The antibody Fv in this design covers a mostly helical patch on a helix-turn-helix domain-containing protein from Ruminococcus. A helix near the target's N terminus presents lysine and arginine side chains beside a small hydrophobic area, and the loop that follows it and residues from the C-terminal part of the chain complete the surface.

Target sequence: MDMSFAYNLKLARKRCGFTQTDMSNKLHIDRTTYTKWETAKSEPSIDNIKRLVKILDISYDYLFSTFDRKEGEKYI

Starting Fv: VH: QVQLQQWGAGLLKPSETLSLTCAVYGGSFDDYDWSWIRQPPGKGLEWIGEIGEDGGTLYNPSLKSRVTMSVDTSKNQFSLKVSSVTAADTAVYFCARLLGVDHPEHVWGKGTTVTVSS VL: QSVLTQPPSASGTPGQRVSISCSGSSSNIGIFGVWWYQQLPGTAPKLLIFRNNKRPSGVPDRFSGSKSGTSASLAISGLRSEDEADYYCAAFDYSLRAWVFGTGTKVTVL

Co-folded model of the target and the binder:
């Protein structure tokens, strides 16, 4: 399973110093809804993706980048 | 204010395992990643790794085969082990919270001098 | 072979402005930006700047940072003798999945 989007989202959030609760408040959604995006259990809408890019000050190219995860590594 | 206190053995023989512990006081332990950084005498800073409250880790690729970090959330503590030490592992070791971009401060421990004897 | 490169030294007289460069790449500074640390002799590093240009509480506004593409700069205006220290940039490298520190710059106040 390719979890690149979920990984890239979690990494960007952490590097901004935001908690998952901070993100849910900034997006005006339930924390559980946000958490599912970071665990690849659901995907954000296009509108929410535009908001994520603005909130996290990242590019669409970064957010949709793919990578190989080595066995045993955890999300950041 | 958040404070980090660190402890562990400071004098080791070659091939022994370095073991250090850091405790977090005066602030949240959850939701943050916690790092170990080292500095050999007269040299620059080298990041060793980070660990989150869920036990998730990232390690410096150059050290990964010898490094293990762990967390004890009931005590707000995180720990570092470096196996098979040599003189090259002689350094001051710091624990730190490197991230906190919306917070007024980032925190580092005072450092622990570790010497690997010849 | 350092991922983040800094000049080994910089100097100025009291009251002058000193700038320190940090050269990185699209896999580190280019994605998440740069952090700057001051290290006085015998002490732990102290955060001066986070995410390119933001100052933590208690850091004087004579310290400022900027980023352009994959490079960054720390500036110290109104240089004082207590600014004599080692300065390190830092960034998270997405390709390495690791924090990297710059090579360090010793600032001397003449």
């Amino acid at each position: 399973m390719d979890m690149s989007f979920a990984y890239n989202l979690k990494l960007a959030r952490k590097r901004c110093g935001f908690t998952q609760t901070d993100m849910s408040n900034k997006l005006h959604i339930d924390r559980t809804t946000y958490t599912k995006w970071e665990t690849a259990k659901s995907e954000p809408s296009i509108d929410n993706i535009k908001r994520l890019v603005k909130i996290l000050d990242i590019s669409y190219d970064y957010l949709f980048s793919t990578f190989d995860r080595k066995e045993g590594e955890k999300y950041i | 204010q958040v404070q980090l206190q660190q402890w562990g053995a400071g004098l080791l023989k070659p091939s022994e395992t370095l073991s250090l512990t850091c405790a977090v006081y005066g602030g949240s332990f959850d939701d943050y990643d916690w790092s170990w950084i080292r500095q050999p005498p007269g040299k620059g800073l080298e990041w060793i790794g980070e660990i989150g409250e869920d036990g998730g880790t990232l390690y410096n690729p150059s050290l990964k085969s010898r490094v293990t970090m762990s967390v004890d959330t009931s005590k707000n503590q995180f720990s570092l082990k470096v196996s098979s030490v040599t003189a090259a592992d002689t350094a001051v070791y710091f624990c730190a919270r490197l991230l906190g971009v919306d917070h007024p401060e980032h925190v580092w421990g005072k450092g622990t001098t570790v010497t690997v004897s010849s | 072979q350092s991922v983040l490169t800094q000049p080994p030294s910089a100097s100025g007289t009291p009251g002058q402005r000193v700038s320190i460069s940090c050269s990185g790449s699209s896999s580190n500074i280019g994605i998440f930006g740069v952090w700057w640390y001051q290290q006085l002799p015998g002490t732990a590093p102290k955060l001066l700047i986070f995410r390119n240009n933001k100052r933590p509480s208690g850091v004087p506004d004579r310290f400022s940072g900027s980023k352009s593409g994959t490079s960054a700069s720390l500036a110290i205006s109104g240089l004082r003798s207590e600014d004599e220290a080692d300065y390190y940039c830092a960034a998270f490298d997405y390709s390495l999945r690791a924090w990297v520190f710059g090579t360090g710059t010793k600032v001397t106040v003449l």

Every structure and outcome here is computed by a predictive model, and none has been confirmed by experiment. Binder residues are marked HC (heavy chain) or LC (light chain) and numbered sequentially along each chain; unmarked residues belong to the target.

In the starting design, which is the first running best, HC D33 forms a salt bridge with target K14, and HC E50 forms one with R15. HC L99, LC F32, LC F92 and LC W99 also gather around R15, while LC Y94 lies against N8, L11 and Y62.

The first step is G to K at LC position 33, in CDR-L1, and predicted affinity for the target worsens. The glycine has no stable contact with the target, and with lysine the model cannot place the binder reliably. A long, charged side chain may be hard to accommodate next to LC F32, but no contact establishes this.

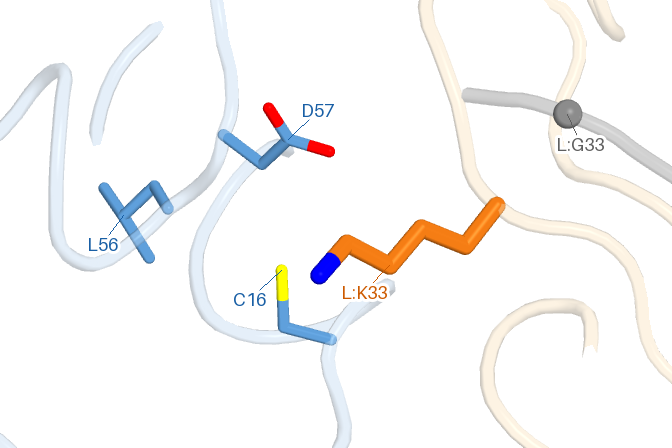
G to K at LC position 33 near target C16, L56 and D57, with the old residue in gray, the new side chain in orange and target residues in blue. Dashes in these pictures mark polar contacts in a single prediction; a bond that most other predictions lack is treated as absent in the text.

As a result of F to W at LC position 32 together with R to M at LC position 97, predicted affinity decreases. The CDR-L1 phenylalanine nestles among target L11, A12, R15 and Y62, while the CDR-L3 arginine rests on Y7 and hydrogen-bonds to the backbone of D68. The variant has no dependable pose. Tryptophan may be too large, and methionine cannot donate that hydrogen bond, but this step cannot separate their effects.

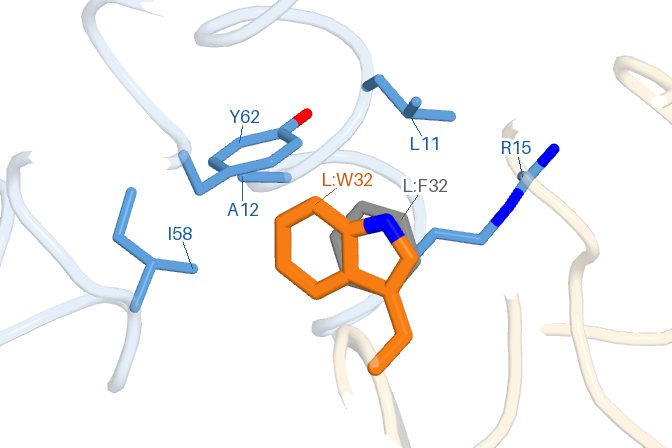
F to W at LC position 32, overlaid on the earlier pose, with target L11, A12, R15, I58 and Y62.

Introduce R to Y at LC position 97 alone and what you get is a decline in predicted binding. The arginine's contacts with Y7 and D68 give way to an uncertain binding mode. Perhaps a rigid ring cannot follow the path that the flexible arginine takes.

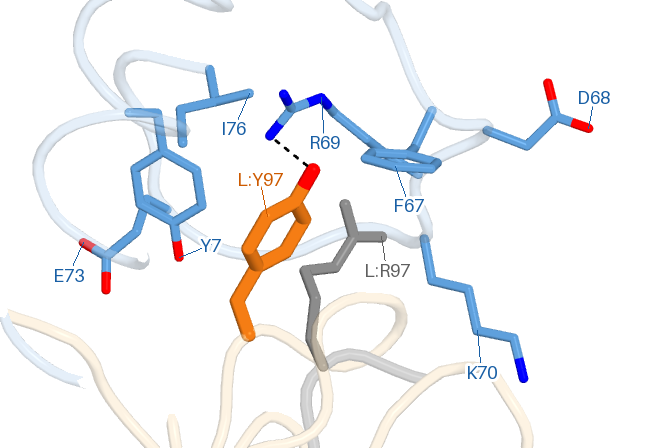
R to Y at LC position 97, with target residues including Y7, F67 and D68.

It would seem that L to V at HC position 58 leaves computed affinity lower. This CDR-H2 leucine touches I76, the target's terminal residue. Valine is shorter and may not reach as far, although the variant's placement is too uncertain to tell.

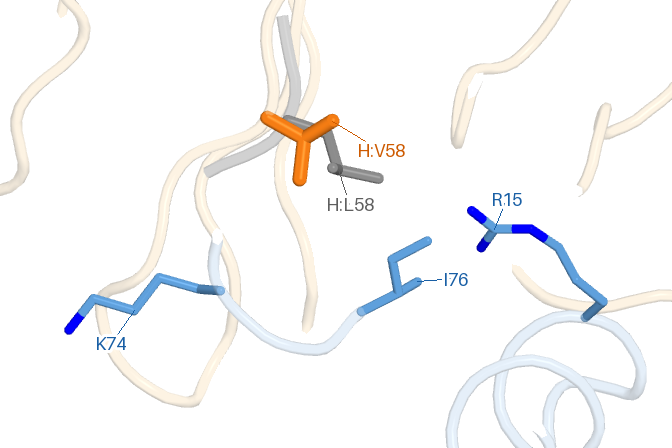
L to V at HC position 58, overlaid on the earlier pose, with target R15, K74 and I76.

For R to Y at LC position 51, in CDR-L2, the model expects binding to fall. The arginine only grazes R15, C16, L56 and D57, and the tyrosine finds no lasting partner. The binder shifts: HC H103 now meets G17 and hydrogen-bonds to its backbone, but HC D33 loses its packing against K14, and LC I31 and LC F32 leave Y62. Those losses plausibly outweigh the gain.

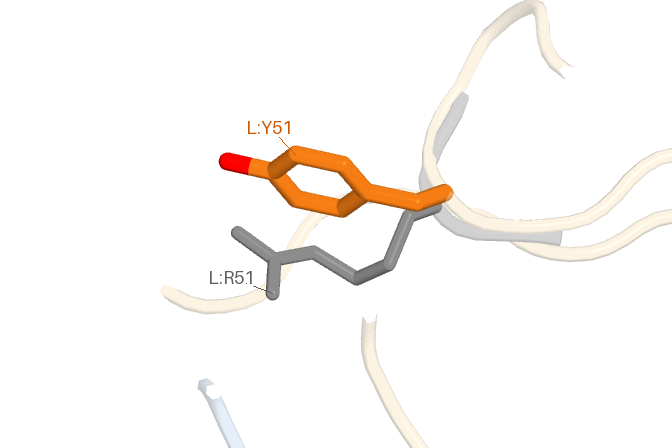
R to Y at LC position 51, with the old binder superimposed on the new pose.

Predicted affinity following F to E at LC position 92 turns out about unchanged. The CDR-L3 phenylalanine lies against L11 and R15, whereas the glutamate forms a salt bridge with K14 in a shifted pose. HC D33 and HC E50 gain salt bridges to K10, and HC D54 hydrogen-bonds to T39, but the same packing on K14 and Y62 is lost as in the previous step. The trade appears even, and the substitution is not kept.

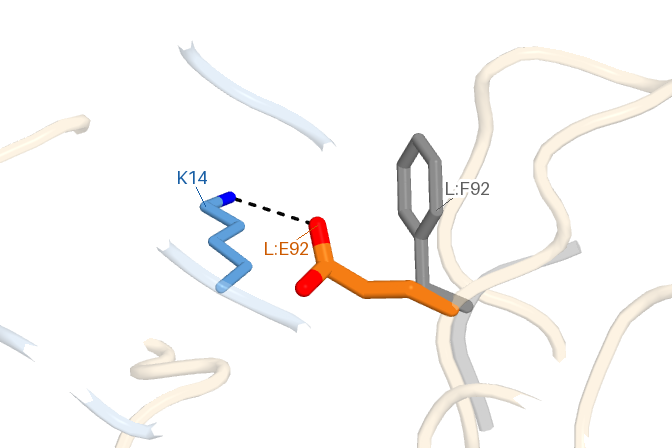
F to E at LC position 92 beside target K14, with the old binder superimposed on the new pose.

Next comes L to T at HC position 58, and modelled affinity worsens. The binder moves, and threonine holds no steady contact where leucine meets I76. Valine and threonine are both short and beta-branched, so their shared outcome suggests that leucine's reach or shape matters in this design.

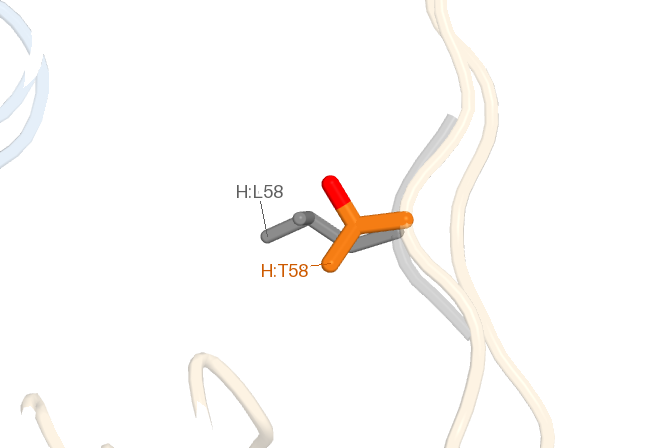
L to T at HC position 58, with the old binder superimposed on the new pose.

As a result of E to Q at HC position 50, in CDR-H2, predicted affinity decreases sharply. Glutamine is close to glutamate in size but lacks the charge for the salt bridge with R15, and the model no longer settles on a pose. So conservative a substitution points to the charge itself as important.

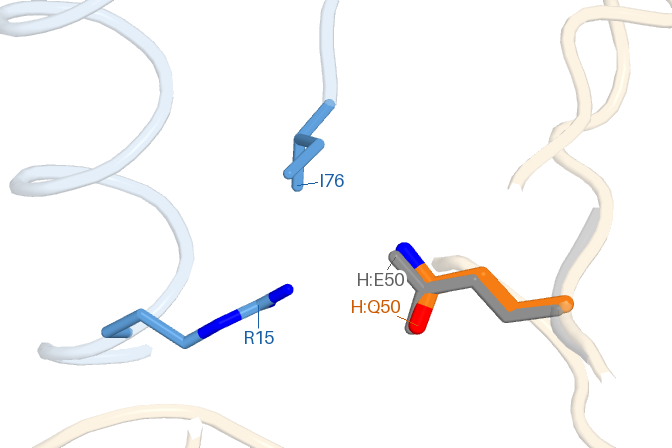
E to Q at HC position 50, overlaid on the earlier pose, with target R15 and I76.

Introduce H to N at HC position 103 and you get essentially no shift in predicted binding. This CDR-H3 histidine merely brushes G17, and asparagine makes no consistent contact, so little seems to be lost or gained. The histidine stays.

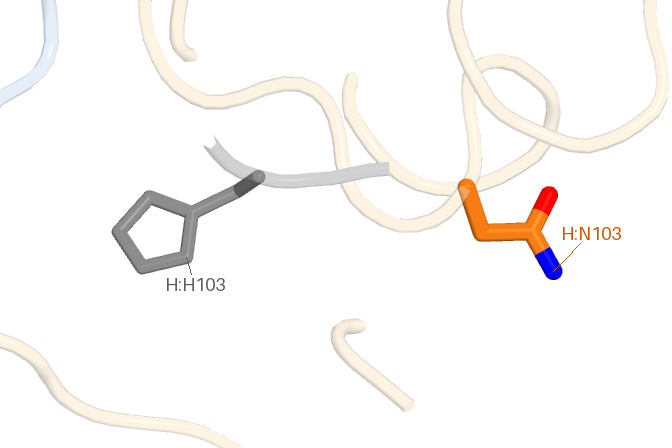
H to N at HC position 103, with the old binder superimposed on the new pose.

It would seem that D to P at HC position 33 leaves computed affinity far lower. The CDR-H1 aspartate lies against K14 and pairs with its charge, while the proline variant cannot be placed with confidence. Proline both removes the charge and restricts the backbone, and either could be responsible.

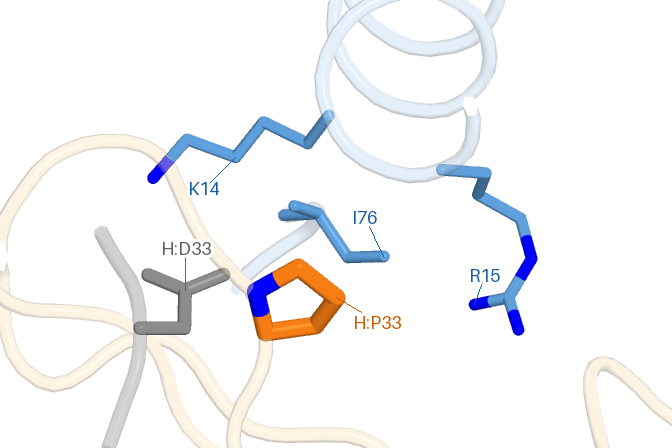
D to P at HC position 33, with target K14, R15 and I76.

For D to R at HC position 33, the model expects binding to fall steeply. A positive side chain replaces the acidic partner of K14, and again no reliable pose emerges. Repulsion may contribute, but losing the salt bridge is the simplest explanation that fits both proline and arginine. The starting design remains the running best.

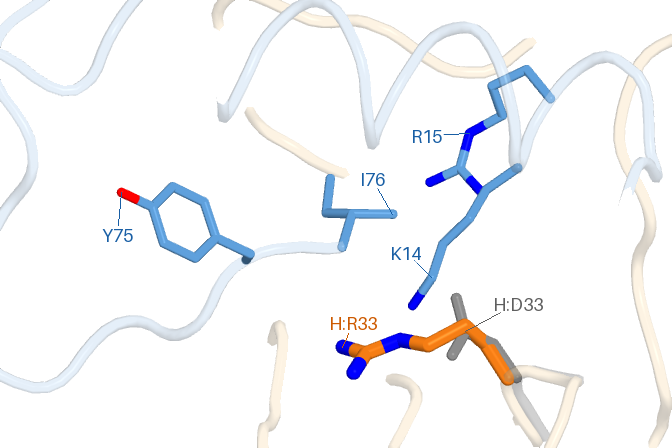
D to R at HC position 33, overlaid on the earlier pose, with target K14, R15, Y75 and I76.

Predicted affinity following Y to I at HC position 32 turns out much higher. The CDR-H1 tyrosine has no stable target contact, whereas isoleucine settles against T19. Its neighbour HC D31 also gains a salt bridge with R13 and a hydrogen bond to the backbone of Q20. The smaller side chain probably lets the loop fit more closely, and this variant becomes the running best.

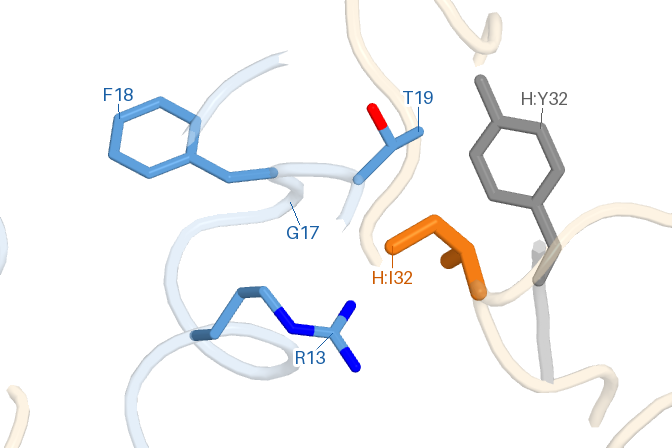
Y to I at HC position 32, with target R13, G17, F18 and T19.

The next step pairs G to D at HC position 56 with W to D at LC position 99, and modelled affinity improves. In CDR-H2, glycine only skims K74, while aspartate rests against it and forms a salt bridge with K10. In CDR-L3, tryptophan's packing against R15 becomes a salt bridge. The pose shifts, and HC P104 comes against T19. Both acids suit this basic surface, though neither can be credited alone. Both join HC I32 in the running best.

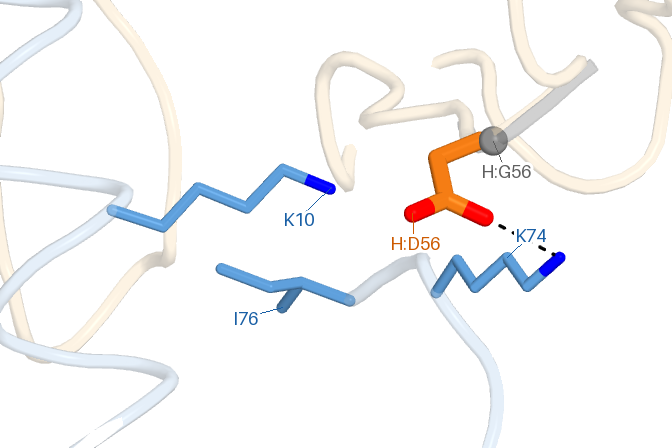
G to D at HC position 56, with target K10, K74 and I76.

As a result of H to L at HC position 103, predicted affinity decreases. The histidine lightly touches G17 and D22, and leucine keeps neither contact. As the binder shifts, HC D31 loses its backbone hydrogen bond to R13 and its packing against Q20, and HC I32 loses the contact it has by now made with G17. The cost thus seems to arise indirectly, in CDR-H1, and the histidine is retained.

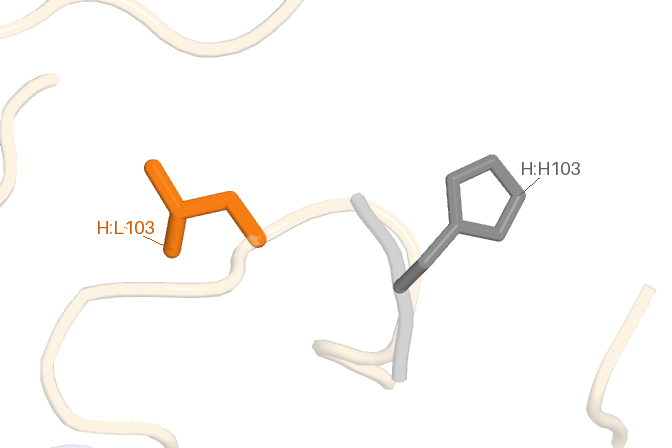
H to L at HC position 103, with the old binder superimposed on the new pose.

Introduce R to Q at LC position 97 and what you get is an improvement in predicted binding. In the running best, the arginine lies against F67 and I76. Glutamine keeps F67, gives up I76, and both packs against and hydrogen-bonds to Y7. A compact, flexible polar side chain may fit better here, although the earlier tyrosine and methionine belong to a different background and are not direct comparisons. The substitution is kept.

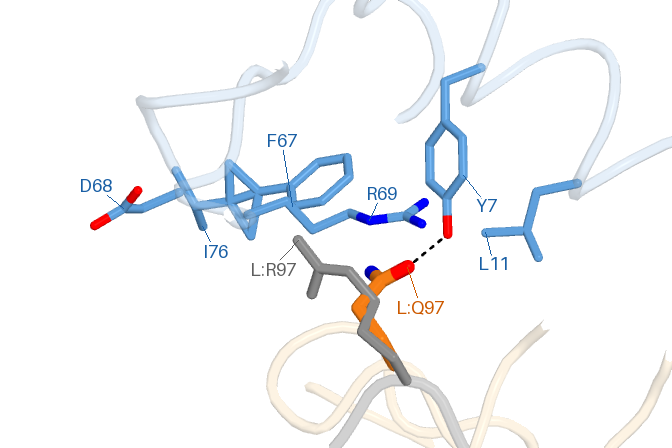
R to Q at LC position 97, with target residues including Y7, F67 and I76.

This is the best design overall, predicted to bind far better than the start. It carries Y to I at HC position 32, G to D at HC position 56, R to Q at LC position 97 and W to D at LC position 99, and its interface is modelled with confidence.

Final Fv: VH: QVQLQQWGAGLLKPSETLSLTCAVYGGSFDDIDWSWIRQPPGKGLEWIGEIGEDGDTLYNPSLKSRVTMSVDTSKNQFSLKVSSVTAADTAVYFCARLLGVDHPEHVWGKGTTVTVSS VL: QSVLTQPPSASGTPGQRVSISCSGSSSNIGIFGVWWYQQLPGTAPKLLIFRNNKRPSGVPDRFSGSKSGTSASLAISGLRSEDEADYYCAAFDYSLQADVFGTGTKVTVL

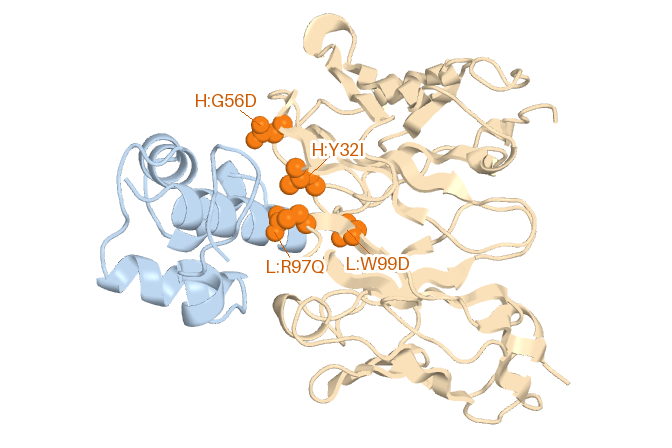
The whole final complex, with the target in pale blue, the binder in pale orange and the side chains that differ from the start as orange spheres.

The predictions favor a binder that meets this target's basic residues with acids: HC D33 for K14, HC E50 and LC D99 for R15, HC D54 and HC D56 for K10, and HC D31 for R13 and R31. The evidence is strongest for HC D33 and HC E50. They also favor isoleucine over tyrosine at HC position 32, against the loop around G17, and glutamine at LC position 97, beside Y7 and F67. The aromatic rings of LC F32, LC F92 and LC Y94 cover the area around L11, although LC position 92 tolerates glutamate in a different pose.

The predictions argue most strongly against removing the negative charge at HC position 33 or 50. They also disfavor shortening HC L58, and placing lysine at LC position 33, tyrosine at LC position 51 or 97, or leucine at HC position 103. Even a lightly contacting position deserves care, because a substitution there can move the binder and undo contacts elsewhere.